# Designing a minibinder for a DinB-like protein

The target is a DinB-like domain-containing protein from Paenibacillaceae.

Target sequence: MFERPTADDCPPAPWKYVQLVPEGDLLEIYERQREETKALLSGLTDEQADFRYAEGKWSIRQVVGHFTDNERVWMYRLLRIARNDPQELPGYDEQIFAQYAPHERMPLDAVIAEYDAVRAASLTLLRHLPAEAWHRAGSFAGGRLTALAAACVSIGHEIHHMNIIKERYLK

Starting binder: LPFEGFTPDEPRAPEADRRLLARVRAAMERFYRALAEARDADGPRREFARLYKELFDRLDAAGLIELH

All structures and binding effects described here are computed predictions, not measurements.

## The binder's opening loop and helices

Can I order E to K at position 4, F to Y at 31, F to V at 56 and D to V at 60 without losing binding? No, predicted binding drops sharply. Binder E4 originally forms a salt bridge with target R77, as binder D60 does with target K16. Lysine probably repels R77, and valine cannot pair with K16, but the variant has no reliable pose to confirm this.

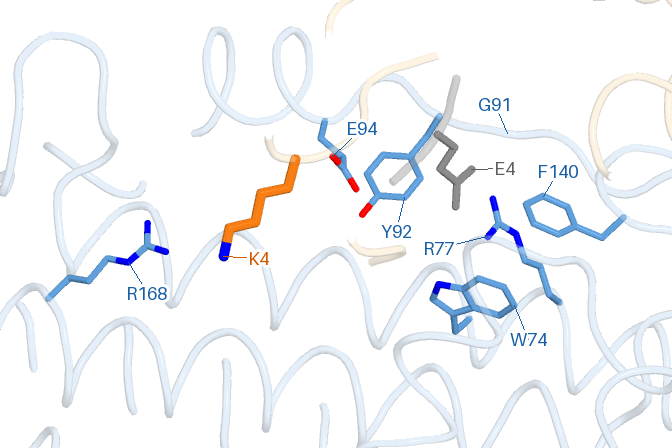
E to K at position 4, overlaid on the earlier pose, with the old side chain gray, the new one orange and target residues, including R77 and Y92, blue. In every panel, a dashed line is a polar contact in that particular model; only those that persist from model to model count as bonds in the text.

Is combining P to L at position 2, E to Q at 4, F to Y at 56 and H to N at 68 favourable or unfavourable? It is predicted to be strongly unfavourable. Binder Q4 loses the salt bridge to target R77 and the hydrogen bond to the backbone of target Y92. That may outweigh the new hydrogen bonds from the backbone of binder N68 to target H66 and H157.

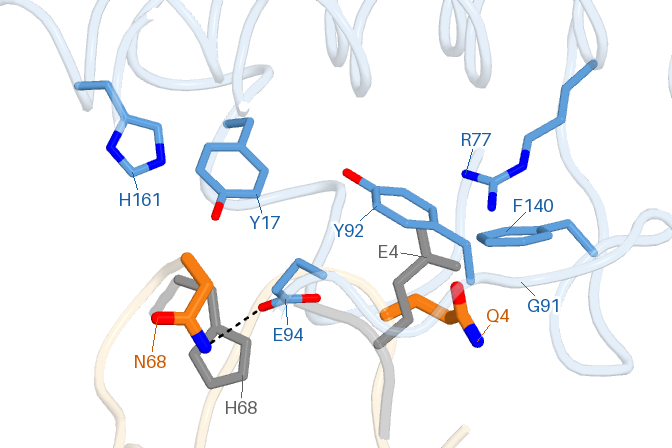
H to N at position 68 and E to Q at 4, with target Y17, R77, E94 and H161.

Is the variant with G to R at position 5, Y to N at 32, F to W at 48 and D to Y at 60 worse than the running best? Yes, its predicted binding is far worse, and its placement is uncertain. Binder F48 normally rests against target A141, where tryptophan may be too bulky, and asparagine may be too short to copy binder Y32's hydrogen bond to target E88.

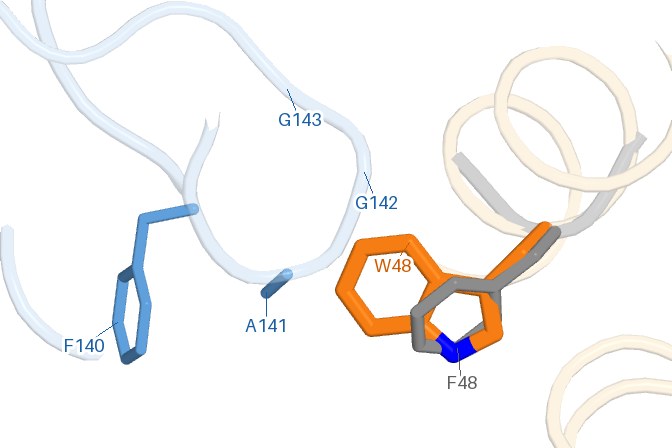
F to W at position 48, overlaid on the earlier pose beside target F140, A141 and G142.

What happens to affinity with G to D at position 5 and Y to W at 52? Predicted affinity falls steeply. The backbone hydrogen bond from binder G5 to target Y17 gives way to simple packing, perhaps because the loop needs glycine's flexibility. Binder W52 also only grazes target P12 and A141, which tyrosine sits against.

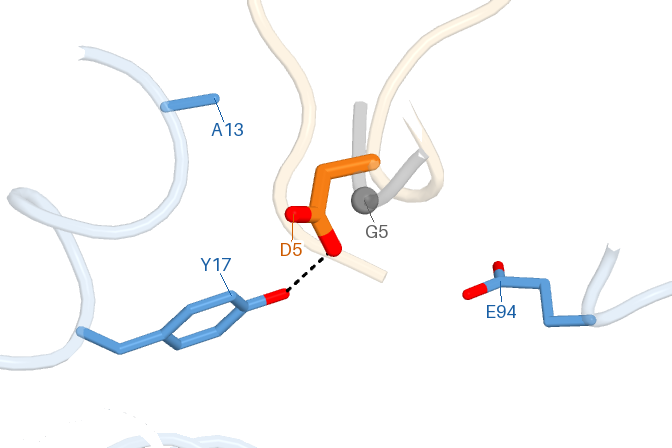
G to D at position 5, with target A13, Y17 and E94.

## The binder's second helix

Would you keep or drop the variant with R to Y at position 45 and F to M at 48? Drop it; predicted binding suffers badly. In the running best, binder R45 donates a hydrogen bond to the backbone of target G142, while binder F48 covers target A141. The replacements may fit this loop poorly, though no dependable structure shows how.

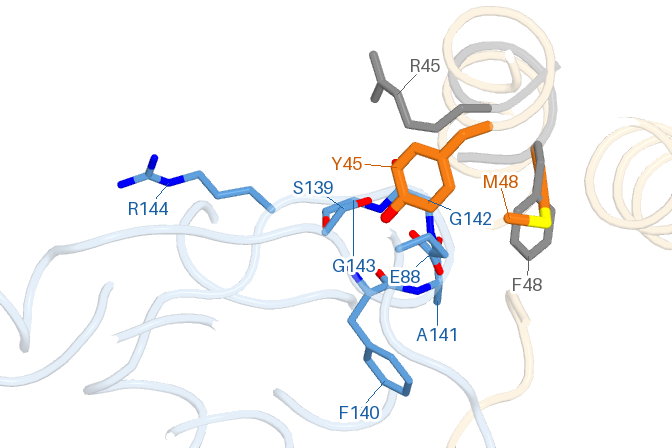
R to Y at position 45 and F to M at 48, overlaid on the earlier pose near target A141 and G142.

What should we expect from Y to M at position 52 and F to P at 56? Binding is expected to be greatly impaired, and no clear pose emerges. The original rings together cover target P12, A13, K16 and A141. Both are removed, and proline may also distort the helix.

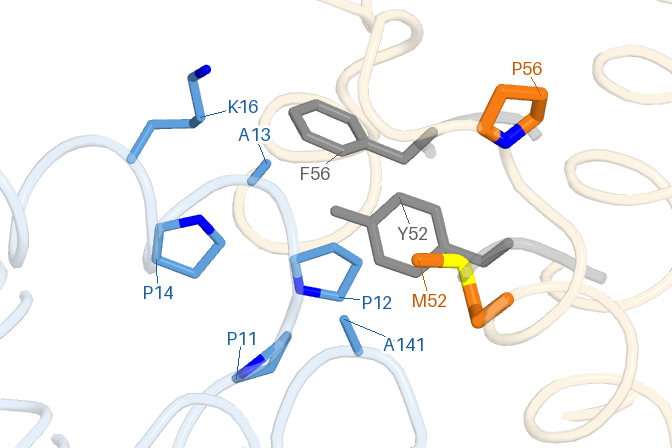
Y to M at position 52 and F to P at 56, overlaid on the earlier pose near target P12, K16 and A141.

Can I order R to H at position 45, F to Y at 48, K to V at 53 and D to L at 57 without losing binding? No, a large drop is predicted. Binder K53 and D57 only skim target P12 beforehand, so suspicion falls more on the mutations facing target A141 and G142, where histidine lacks arginine's reach. Without a trustworthy pose, this remains a guess.

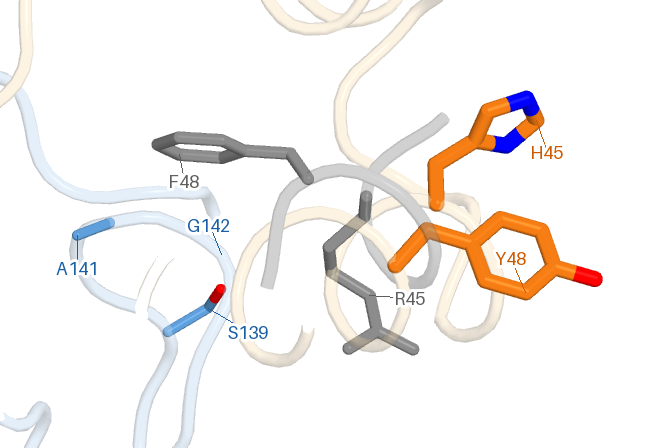
R to H at position 45 and F to Y at 48, overlaid on the earlier pose near target A141 and G142.

## Around target R77 and E88

Is combining E to L at position 4, F to Y at 6, L to M at 35 and E to S at 66 favourable or unfavourable? The prediction is very unfavourable, with no settled pose. Binder E4 and E66 pair with target R77 and K57, respectively, so removing both negative charges plausibly contributes.

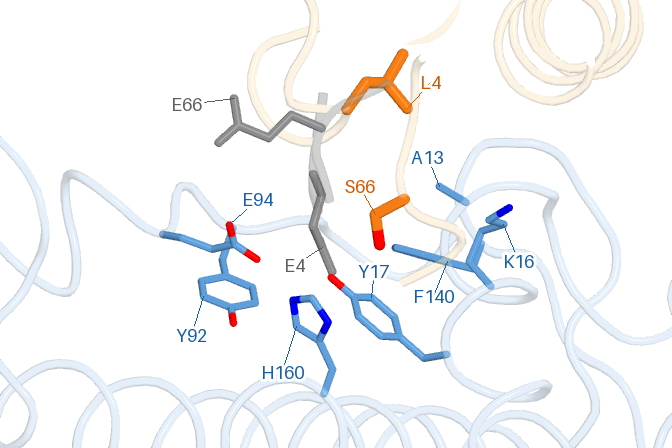
E to L at position 4 and E to S at 66, overlaid on the earlier pose with target Y17, Y92 and F140.

Is the variant with E to V at position 4 and Y to R at 32 worse than the running best? Yes, it is predicted to be much worse. Neither new residue holds a steady contact, so the original bonds to target R77, Y92 and E88 vanish. Arginine might seem a natural partner for E88, but opposite charges also need suitable geometry to pair.

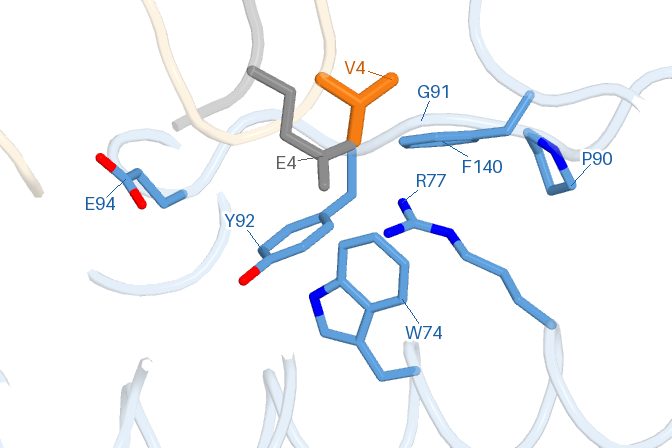
E to V at position 4, with target R77, Y92 and F140.

What happens to affinity with E to Q at position 4, G to Y at 5, Y to T at 32 and F to Y at 56? Computed affinity falls a long way, and the binder cannot be placed reliably. Losing the charge facing target R77, the glycine beside target Y17 or the long reach to target E88 could each matter.

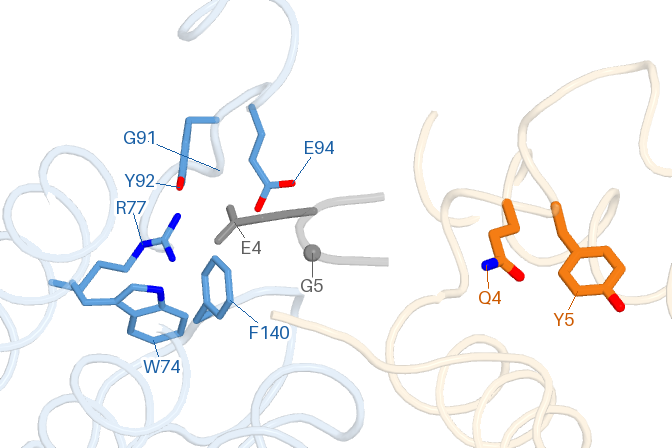
E to Q at position 4 and G to Y at 5, overlaid on the earlier pose near target R77 and Y92.

Would you keep or drop the variant with F to Y at position 31 and K to R at 53? Keep it; predicted binding improves, and it replaces the starting design as the running best. Binder Y31 retains the ring's packing against target E88 and G142 and adds a hydrogen bond to E88. Where lysine only brushes target P12, binder R53 lies against it and hydrogen-bonds to the backbone of target C10. Either new bond may explain the gain, which comes despite binder A49 losing contact with target G142.

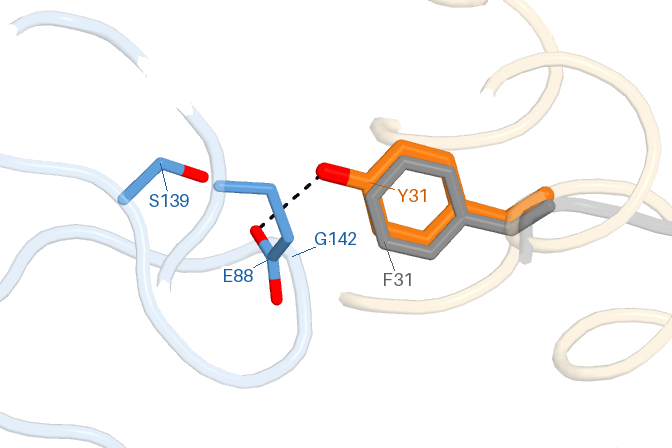
F to Y at position 31, with target E88, S139 and G142.

## The binder's strands and their neighbours

What should we expect from L to S at position 1, R to K at 53, A to K at 62 and L to F at 67? Expected binding is weaker than for the running best. Binder F67 keeps the contact with target K16 and also meets Y17, but restoring lysine at 53 removes the bond to target C10. Binder Y32 also loses its bond to target E88, and these losses may outweigh the added packing.

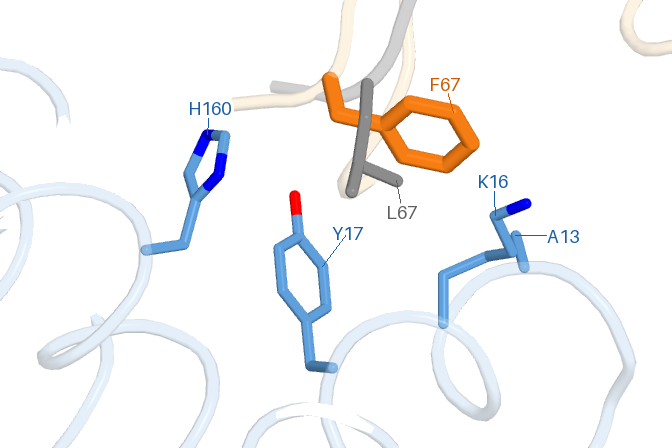
L to F at position 67, with target K16, Y17 and H160.

Can I order F to V at position 56 and L to A at 67 without losing binding? No, modelled binding drops heavily. Both original side chains touch target K16, and neither smaller one does. Binder Y32, R53 and E66 also lose their bonds to target E88, C10 and K57, suggesting that bulk here helps seat the whole binder.

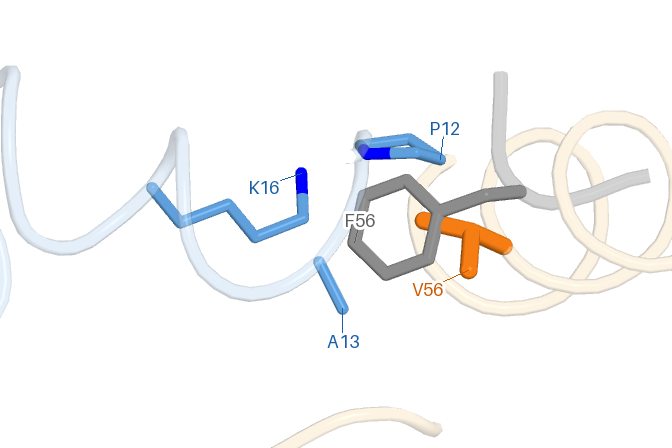
F to V at position 56, with target P12, A13 and K16.

Is combining R to H at position 53 and L to Q at 67 favourable or unfavourable? It is predicted to be highly unfavourable. Binder H53 still touches target P12 but makes no bond to C10, while binder Q67 leaves target K16 for H160. Glutamine probably suits the hydrocarbon stem of K16 less well than leucine does.

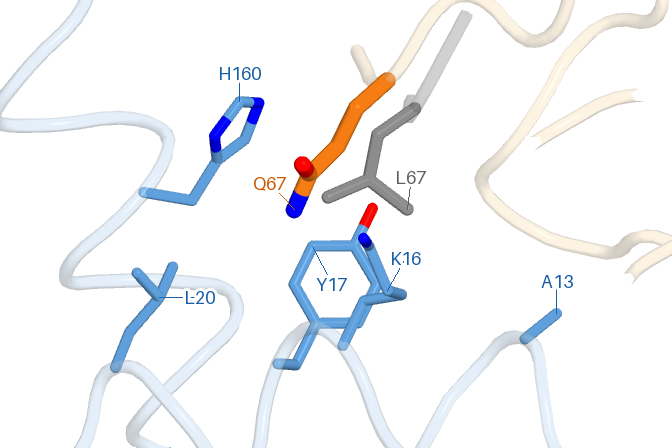
L to Q at position 67, with target K16, Y17 and H160.

## Across the binding face

Is the variant with E to K at position 4, F to V at 6, F to Q at 48 and L to K at 67 worse than the running best? Yes, it is far worse in the prediction, with no convincing pose. The lysines may be repelled by target R77 and K16, and the rings that cover target A13 and A141 are gone.

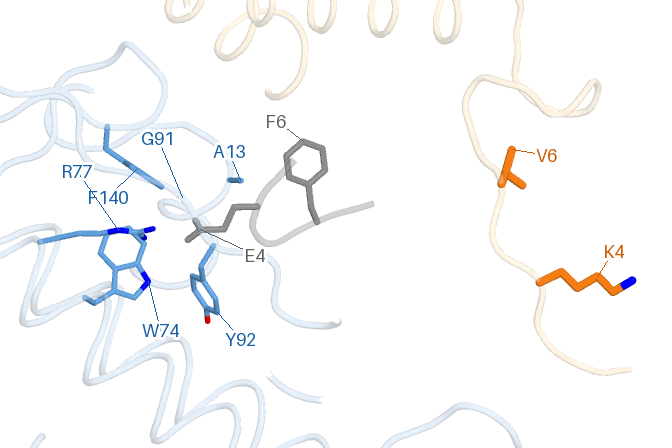
E to K at position 4 and F to V at 6, overlaid on the earlier pose near target A13, R77 and Y92.

What happens to affinity with L to Q at position 1, M to R at 28, L to I at 35 and A to K at 62? Predicted affinity rises, making this the running best. Binder I35 touches target E88 as leucine does, and binder A49 regains contact with target G142. The other mutated positions make no lasting target contact before or after, so the contacts do little to explain the gain.

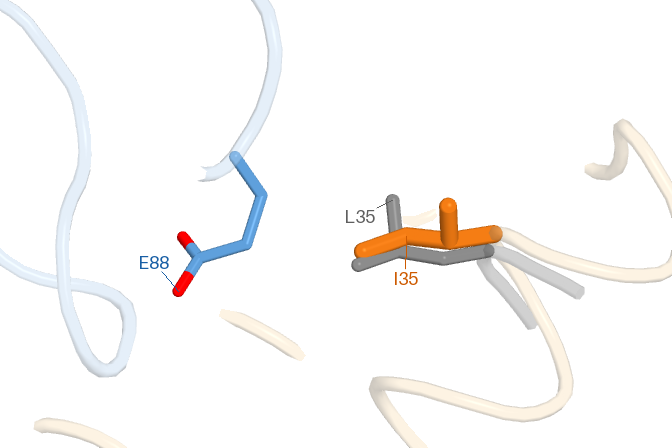
L to I at position 35, with target E88.

## The whole interface

The best design overall carries F to Y at position 31 and K to R at 53, together with L to Q at 1, M to R at 28, L to I at 35 and A to K at 62. It is predicted to bind far better than the start, with a confidently modelled interface.

Final binder: QPFEGFTPDEPRAPEADRRLLARVRAARERYYRAIAEARDADGPRREFARLYRELFDRLDAKGLIELH

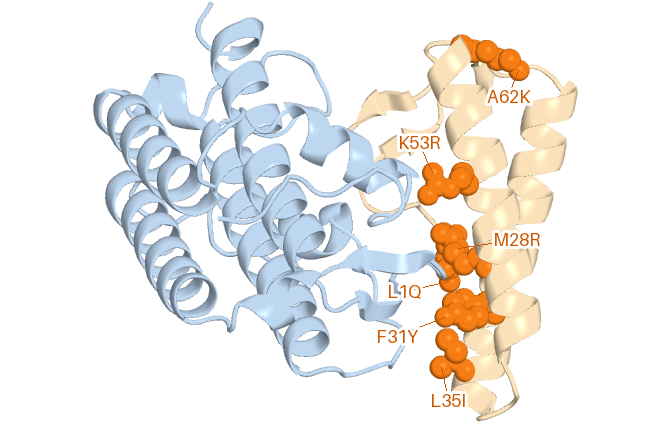
The final complex, with the target pale blue, the binder pale orange and side chains that differ from the start as orange spheres.

Because every variant combines mutations, preferences at single positions are inferences. The predictions favour acidic binder residues at 4, 60 and 66, facing target R77, K16 and K57. They favour tyrosines at 31 and 32 to hydrogen-bond with target E88, an aliphatic residue at 35 beside them, and arginines at 45 and 53 to reach the target backbone at G142 and C10.

For packing, they favour keeping binder F6, F48, Y52, F56 and L67 over target P12, A13, K16 and A141. Binder G5 and H68 supply backbone hydrogen bonds to target Y17, with H68 also bonding to target E94 and H161.

The predictions argue against removing the binder's negative charge at 4, replacing glycine at 5, shortening the arginines, or exchanging the packing residues for small or polar ones. Extra bulk is no sure remedy either, since the variants with tryptophan at 48 or 52 are also predicted to bind much more weakly.